# Nanobody mutations at the interface with a RelE/ParE family toxin

The target is a type II toxin-antitoxin system RelE/ParE family toxin from Runella.

Target sequence: MAKARLTKEAREDLENIFFELSEYSDAYAKDWTDDFFHQMELLEKFPHLGKIVAKMQMKSLREILVGKYNVTYAVSEEDILVLAIRHSSLK

Starting nanobody, numbered sequentially along the chain: QVQLVESGGGLVQAGGSLRLSCAASGRTSRIYIMGWFRQAPGKEREIVGAIVWSNGRTYYADSVRGRVTISRDYAQNTVYLQMNSLKPEDTAVYYCAAGSPAALFDSDEPEEYDYWGQGTQVTVSS

Co-folded model of the target and the binder:
Amino acid sequence: MAKARLTKEAREDLENIFFELSEYSDAYAKDWTDDFFHQMELLEKFPHLGKIVAKMQMKSLREILVGKYNVTYAVSEEDILVLAIRHSSLK
Amino acid sequence: QVQLVESGGGLVQAGGSLRLSCAASGRTSRIYIMGWFRQAPGKEREIVGAIVWSNGRTYYADSVRGRVTISRDYAQNTVYLQMNSLKPEDTAVYYCAAGSPAALFDSDEPEEYDYWGQGTQVTVSS
């Protein structure tokens, strides 16, 4: 079974999102974060669930949405590495 | 700026039970996960279990699985560790720890937790 890991940058993204959301709503911050981890569990079962990132032309680089955030991840030998978590309004 | 205070430690006979408490204060909105660790003399600090605040999901070390239960009281910002069927090898200082979401990926690693209590001694006599 695949195991999801985060790069240092993605861990910082997750922490920053949690703290930023907490400034507006502790409940929403926790709900979003719970959903994020639920989605990570889904990716561990279905590594190819996310859409292929068209600009990269790498079939192993994929993306899912969690709320308004894009989670970009790479699949390698069924291991999942989350590379970045960015608000979908940021290009 | 999170303070954690453990209580409830003490001396107990093998086969007995004990409940530890950890009260959190300060900027508790920064807490996503709470962990219980223990450290026996001459050994490294090891996970006992952890709980996610918002959803109550729990994780337990194999060495204590089936003998411990972690629960929380949202209103009091407190977590509990109920330990049953205690053995002499459970003798240790028990620590409460608190972490942000990143700690959930490596919830058994002490360095992933940002805040720590002072610890409470549990001694299990044979």

All structures and effects on binding described here come from computation rather than experiment.

## Isoleucine 33 to valine, glutamate 109 to aspartate

In the starting binder, the first baseline, neither Ile33 (CDR1) nor Glu109 (CDR3) steadily contacts the target. Predicted binding is essentially unchanged, and the mutations are not kept. Both shorter side chains also lack steady contacts, which probably explains their neutrality.

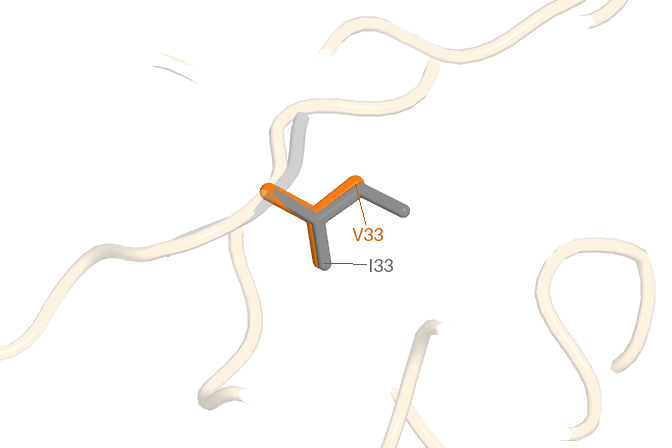
Isoleucine 33 to valine, with the old side chain gray and the new one orange; target residues, blue in close-ups, are too distant to appear. Throughout, dashed lines are the polar contacts of just the one model drawn; the text counts only contacts that most of the models share.

## Isoleucine 31 to threonine, proline 101 to alanine, leucine 104 to phenylalanine, aspartate 106 to tyrosine

Binder Ile31 grazes target Phe18 and Lys30. In CDR3, Pro101 rests against target Leu14, Phe18, Thr33 and Phe37, Leu104 meets target Phe37, and Asp106 forms a salt bridge with target Arg11. The mutant comes out far behind in the prediction and is dropped. It has no reliable pose, though reshaping two residues on a largely hydrophobic surface may spoil the fit.

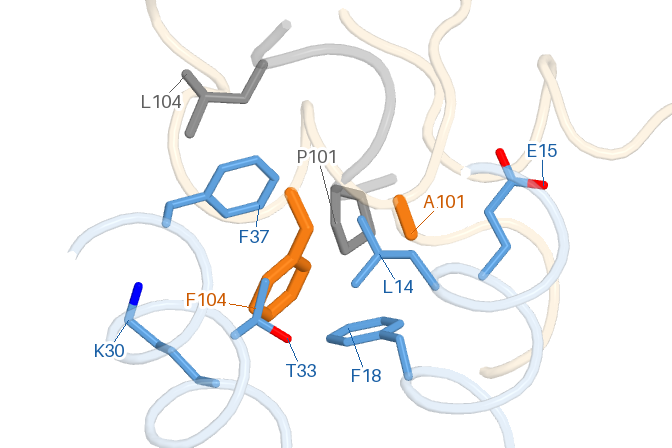
Proline 101 to alanine and leucine 104 to phenylalanine, near target Leu14, Phe18, Thr33 and Phe37.

## Alanine 103 to glycine, glutamate 112 to aspartate

In CDR3, Ala103 has no stable partner, while Glu112 pairs with target Arg11. Predicted binding is greatly reduced, so the baseline stands. No dependable structure emerges to explain why such conservative changes cost so much.

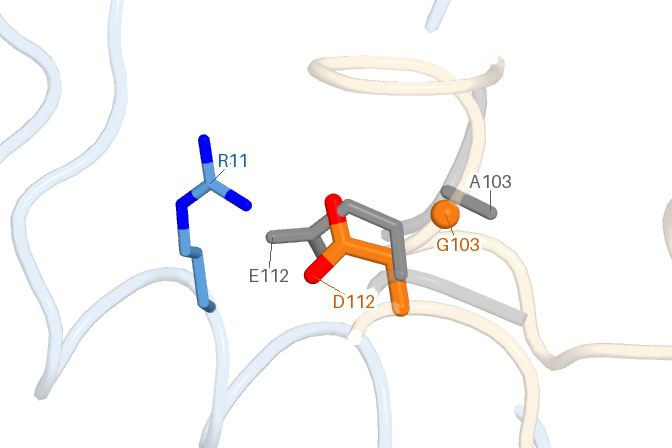
Glutamate 112 to aspartate and alanine 103 to glycine, with target Arg11.

## Arginine 30 to methionine, tyrosine 32 to tryptophan

In CDR1, Arg30 lies against target Phe19 and forms a salt bridge with Glu23. Binder Tyr32 contacts target Phe18, Thr33, Asp34 and Phe37, hydrogen bonding to Asp34. The pair is predicted to weaken binding sharply and is discarded. The pose is uncertain, but losing the charge and the hydroxyl could both contribute.

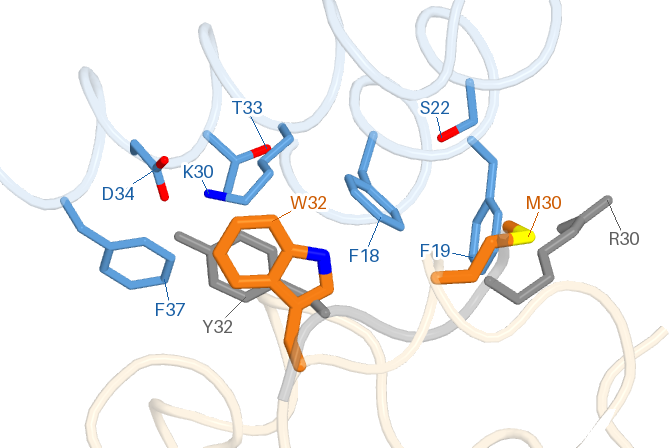
Tyrosine 32 to tryptophan and arginine 30 to methionine, near target Phe18, Phe19 and Asp34.

## Arginine 30 to lysine, isoleucine 31 to leucine, tyrosine 32 to phenylalanine, serine 100 to proline

The three CDR1 residues lie around target Phe18 and Phe19, while Ser100 in CDR3 touches target Phe19 and hydrogen bonds to Glu15. Predicted binding is reduced, and the baseline stays. The mutant cannot be placed confidently; the missing hydroxyls or proline's backbone constraint might be responsible.

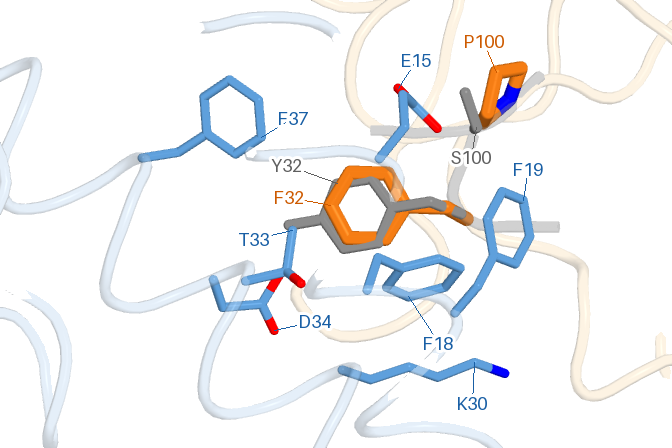
Tyrosine 32 to phenylalanine and serine 100 to proline, near target Glu15, Phe18, Phe19 and Asp34.

## Glycine 99 to serine, glutamate 109 to aspartate

Neither CDR3 residue holds a persistent target contact. The mutant comes out about level in the prediction and is not adopted. Its new residues likewise leave the target unengaged.

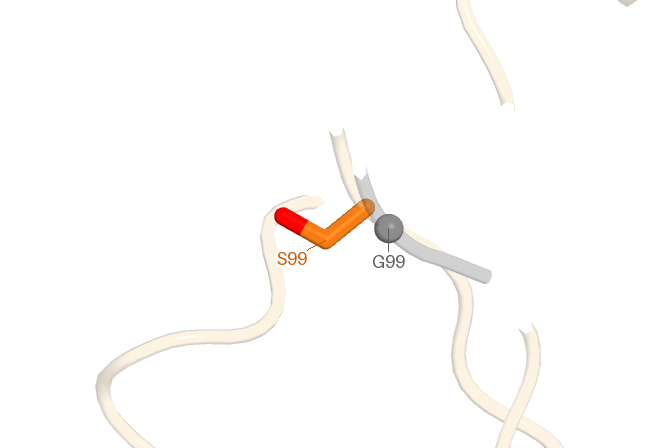
Glycine 99 to serine, with no target residue near enough to draw.

## Tyrosine 32 to phenylalanine, phenylalanine 105 to asparagine

Binder Tyr32 hydrogen bonds to target Asp34, and Phe105 in CDR3 nestles against target Leu6, Phe36 and Phe37. Predicted binding is much reduced, and both mutations are dropped. No trustworthy pose results. Polar asparagine probably suits that hydrophobic patch poorly, although its effect is not isolated.

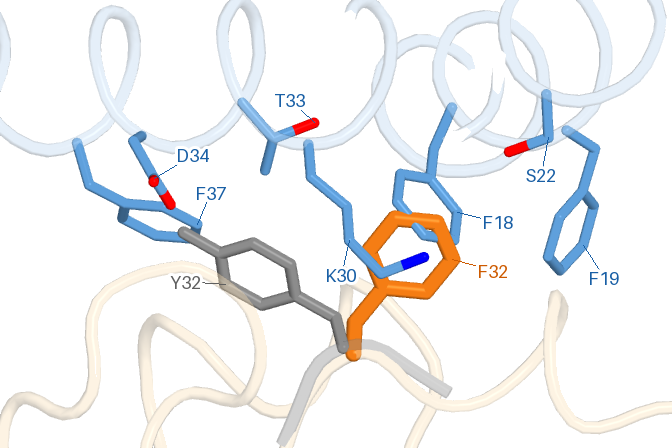
Tyrosine 32 to phenylalanine, overlaid on the baseline pose near target Phe18, Thr33, Asp34 and Phe37.

## Serine 54 to asparagine, proline 101 to lysine

Ser54 in CDR2 touches target Lys30 and hydrogen bonds to Asp34, while binder Pro101 sits among target Leu14, Phe18, Thr33 and Phe37. This mutant falls far behind in the prediction and is set aside. Its placement is unresolved, but burying a long, charged lysine there would plausibly be costly.

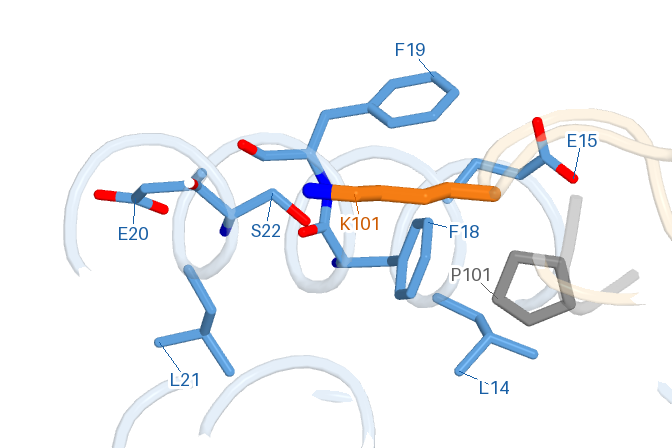
Proline 101 to lysine, overlaid on the baseline pose near target Leu14, Glu15, Phe18 and Phe19.

## Isoleucine 31 to leucine, asparagine 55 to serine, serine 100 to glycine, aspartate 106 to phenylalanine

Binder Ile31 only brushes the target, whereas Asn55 (CDR2), Ser100 and Asp106 make polar contacts with target Asp34, Glu15 and Arg11, respectively. Together the mutations are predicted to weaken binding greatly and are rejected. Without a credible pose, the loss cannot be traced to any one contact.

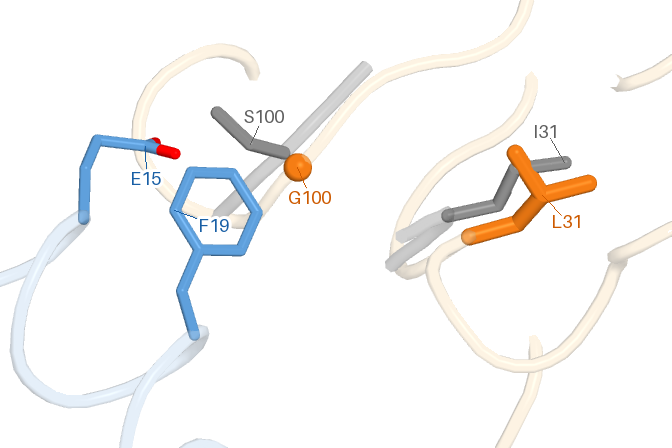
Serine 100 to glycine and isoleucine 31 to leucine, with target Glu15 and Phe19.

## Isoleucine 31 to leucine, glycine 99 to isoleucine, serine 100 to glycine, aspartate 108 to threonine

Of these binder residues, only Ser100 engages the target appreciably, at Glu15 and Phe19. Predicted binding is sharply reduced, leaving the baseline in place. The complex is not reliably modelled; a branched residue replacing Gly99 might distort CDR3.

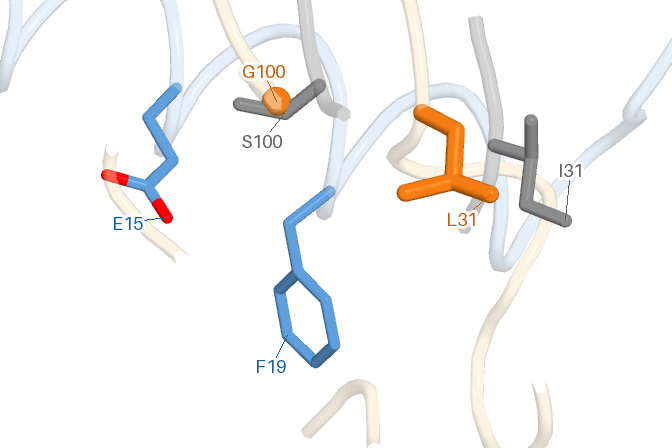
Serine 100 to glycine and isoleucine 31 to leucine, beside target Glu15 and Phe19.

## Glycine 99 to serine, serine 100 to glycine, alanine 103 to glycine, aspartate 114 to serine

Among these CDR3 residues, Ser100 alone has steady contacts, including its hydrogen bond to target Glu15. The mutant comes out ahead in the prediction and becomes the baseline. Binder Gly100 and Gly103 skim target Glu15, binder Pro101 now leans on it, and the new serines have no steady partners. The glycines may let the loop settle closer, but each also appeared in losing mutants, so context seems to matter.

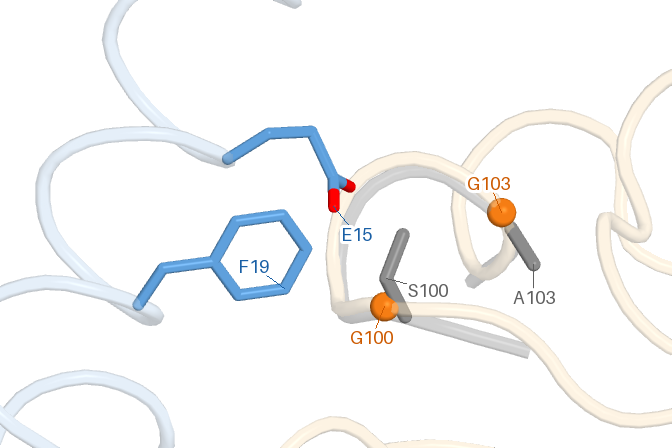
Serine 100 to glycine and alanine 103 to glycine, with target Glu15 and Phe19.

## Arginine 30 to leucine, isoleucine 31 to valine, tyrosine 32 to leucine, glycine 100 to arginine

Binder Arg30 rests on target Phe19, and binder Tyr32 contacts target Phe18, Thr33, Asp34 and Phe37. The other two positions make only glancing contacts. Predicted binding is greatly reduced, and the mutant is discarded. No convincing pose is found; losing the aromatic ring or crowding the loop with arginine could contribute.

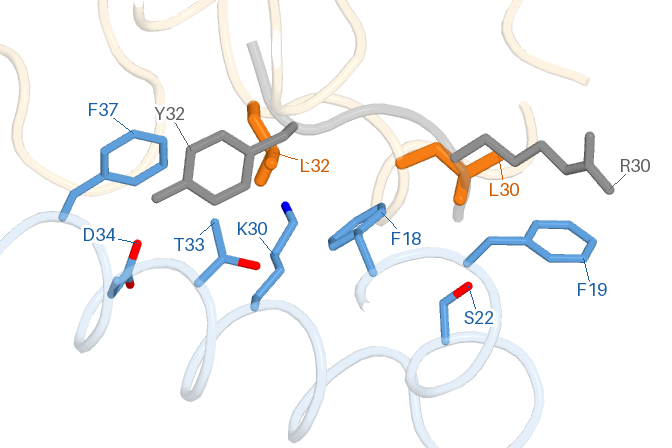
Tyrosine 32 to leucine and arginine 30 to leucine, near target Phe18, Phe19, Asp34 and Phe37.

## Arginine 30 to asparagine, tyrosine 32 to arginine

These CDR1 residues together cover target Phe18, Phe19, Thr33 and Phe37. The mutations are predicted to weaken binding and are not kept. Binder Asn30 scarcely reaches target Phe18 and Phe19, and binder Arg32 retains only target Phe37. The pose shifts, adding some CDR3 contacts but costing CDR2 contacts with target Lys30 and Asp34. Poorer coverage of the aromatic surface is a likely cause.

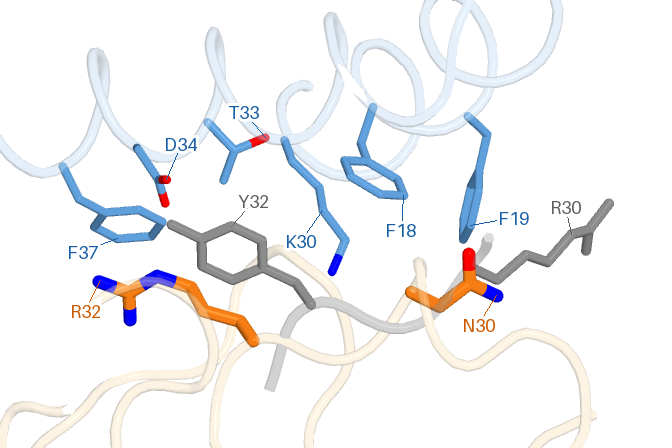
Tyrosine 32 to arginine and arginine 30 to asparagine, near target Phe18, Phe19 and Phe37.

## Methionine 34 to tyrosine, aspartate 106 to phenylalanine

Met34 in CDR1 has no steady target contact, and binder Asp106 pairs with target Arg11. Predicted binding is improved, and both mutations enter the baseline. Binder Tyr34 remains unengaged, while Phe106 trades the salt bridge for a backbone hydrogen bond to target Arg11. Binder Arg27, Arg30 and Ala102 gain contacts with target Asp26, Phe18 and Leu14, respectively, as binder Tyr32 releases target Asp34 and Phe37. The benefit may therefore be indirect, especially since aromatic residues at position 106 also featured in two losing mutants.

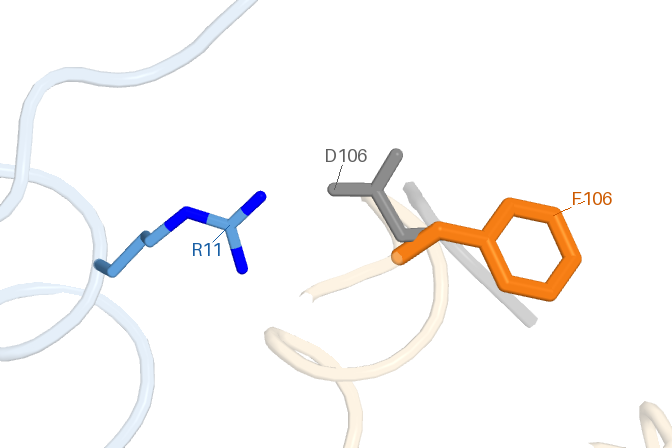
Aspartate 106 to phenylalanine, with target Arg11.

## Glutamate 109 to aspartate, glutamate 112 to aspartate

Binder Glu109 lacks a steady partner, and Glu112 now only grazes target Lys8 and Arg11. The pair is predicted to strengthen binding and is carried forward. Binder Asp109 forms a salt bridge with target Lys8, binder Asp112 bridges both basic residues, and binder Phe105 gains target Ala4. Shorter acids seem to position their charges better in this version of the loop; earlier, Asp109 accompanied no change and Asp112 a large predicted loss.

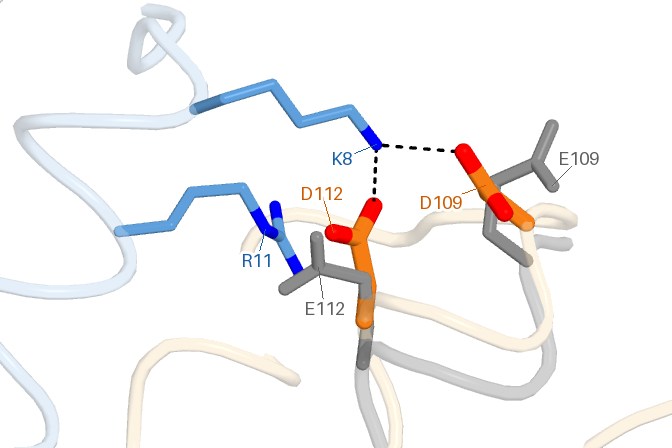
Glutamate 112 to aspartate and glutamate 109 to aspartate, with target Lys8 and Arg11.

## Arginine 27 to tyrosine, arginine 30 to histidine, tyrosine 32 to tryptophan, leucine 104 to isoleucine

Both CDR1 arginines pair with target Glu23, and Arg27 also engages target Asp26 and the Ser22 backbone. Binder Tyr32 meets target Phe18 and Thr33, and binder Leu104 meets target Phe37. The mutant comes out far behind in the prediction and is dropped. Its pose is undetermined, but removing two positive charges opposite an acidic patch is probably unfavorable.

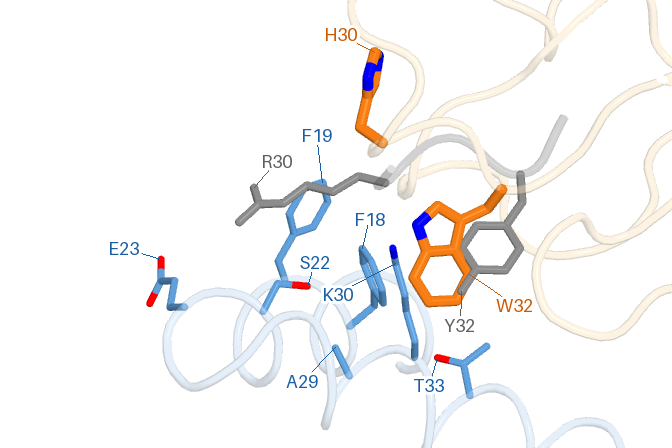
Tyrosine 32 to tryptophan and arginine 30 to histidine, near target Phe18, Phe19, Glu23 and Thr33.

## Alanine 102 to glycine, glycine 103 to aspartate

Binder Ala102 fits against target Arg11, Leu14 and Glu15, with backbone hydrogen bonds to the two charged residues, which binder Gly103 brushes. Predicted binding is greatly reduced, so the baseline stays. In a shifted pose, binder Gly102 merely skims target Leu14 and Phe37, while binder Asp103 touches target Arg11 and hydrogen bonds to the Leu6 backbone. Binder Arg27 loses target Ser22 and Asp26. The missing methyl group, the added charge or both may unseat the loop.

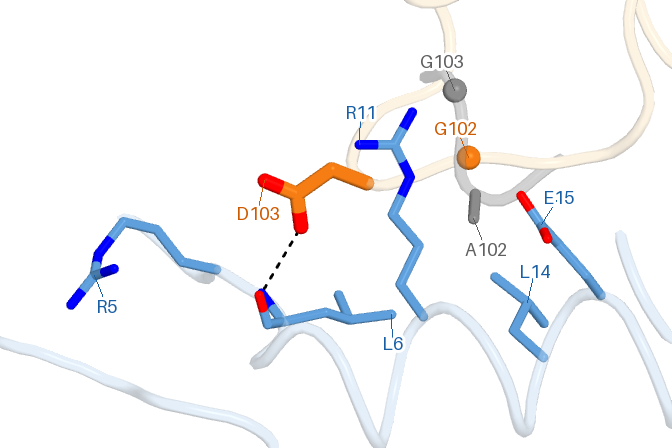
Alanine 102 to glycine and glycine 103 to aspartate, near target Leu6, Arg11, Leu14 and Glu15.

## Alanine 102 to glycine, aspartate 112 to glycine

Binder Ala102 sits against target Arg11, Leu14 and Glu15, and binder Asp112 bridges target Lys8 and Arg11. These mutations are predicted to weaken binding severely and are discarded. Binder Gly102 keeps only a backbone hydrogen bond to target Glu15, and Gly112 holds no steady contact. Lost packing and salt bridges probably both matter.

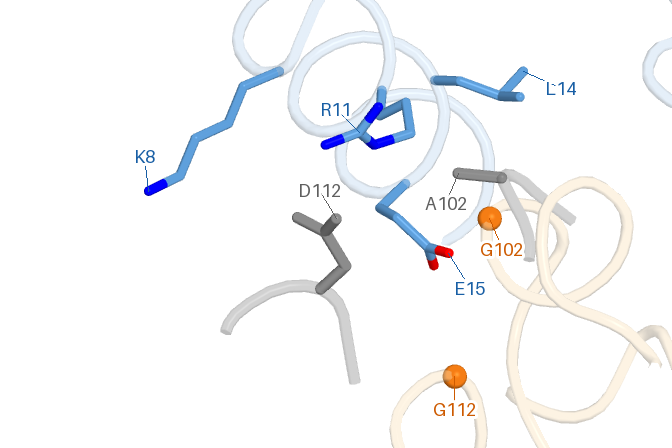
Alanine 102 to glycine and aspartate 112 to glycine, with target Lys8, Arg11, Leu14 and Glu15.

## Serine 29 to tyrosine, serine 99 to glutamate, aspartate 109 to valine, aspartate 112 to isoleucine

Binder Ser29 (CDR1) and Ser99 lightly touch target Phe18 and Glu15, respectively, while the aspartates engage the target's Lys8 and Arg11 patch. Predicted binding is much reduced, and the baseline is retained. Binder Tyr29 gains contacts with target Ser22, Glu23, Asp26 and Lys30, but binder Val109 and Ile112 disengage, and Glu99 brings a like charge near target Glu15. The electrostatic costs likely outweigh the added contacts.

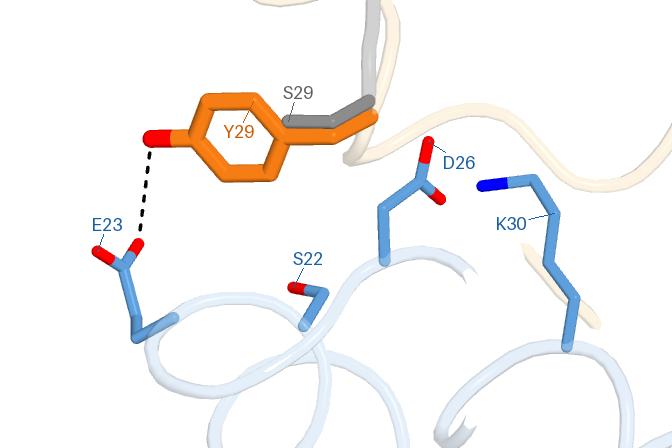
Serine 29 to tyrosine, with the baseline binder overlaid on the new pose near target Ser22, Glu23, Asp26 and Lys30.

## The final design and what the predictions favor

The best design is the baseline reached with glutamate 109 to aspartate and glutamate 112 to aspartate, which also carries Tyr34, Ser99, Gly100, Gly103, Phe106 and Ser114. It comes out far ahead of the start in the prediction, with a confidently modelled interface.

Final sequence: QVQLVESGGGLVQAGGSLRLSCAASGRTSRIYIYGWFRQAPGKEREIVGAIVWSNGRTYYADSVRGRVTISRDYAQNTVYLQMNSLKPEDTAVYYCAASGPAGLFFSDDPEDYSYWGQGTQVTVSS

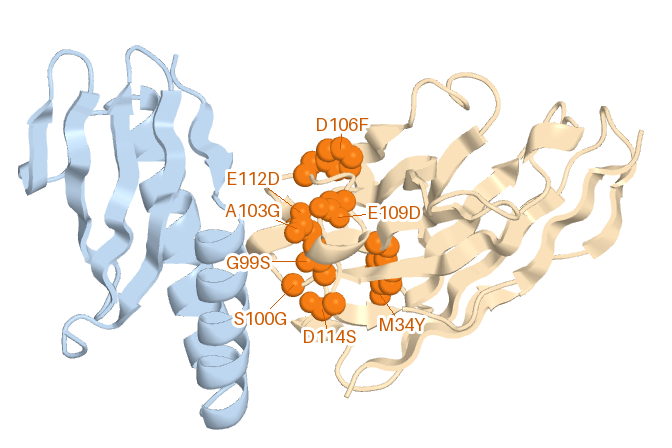
The final complex, with the target pale blue, the binder pale orange and side chains that differ from the start as orange spheres.

The predictions favor a nonpolar CDR3 core flanked by complementary charges. Compact binder Pro101 and Ala102 fit the target helices around Leu14, Phe18 and Thr33, with a glycine on either side and backbone hydrogen bonds to target Arg11 and Glu15. The binder's larger Leu104 and Phe105 cover target Phe37, the latter also reaching target Ala4, Leu6 and Phe36.

On one flank, short acids at binder positions 109 and 112 suit target Lys8 and Arg11. On the other, binder Arg27 and Arg30 suit the acidic patch of target Glu23 and Asp26, while binder Tyr32 covers target Phe18 and Thr33. Every mutant replacing that tyrosine falls behind.

The predictions disfavor polar or charged replacements at binder positions 101 and 105, glycine at 102, an acid near target Glu15, and removal of the flanking charges. Because the mutations always come in groups, these preferences are inferences, and the same substitution can fare differently as its neighbors change.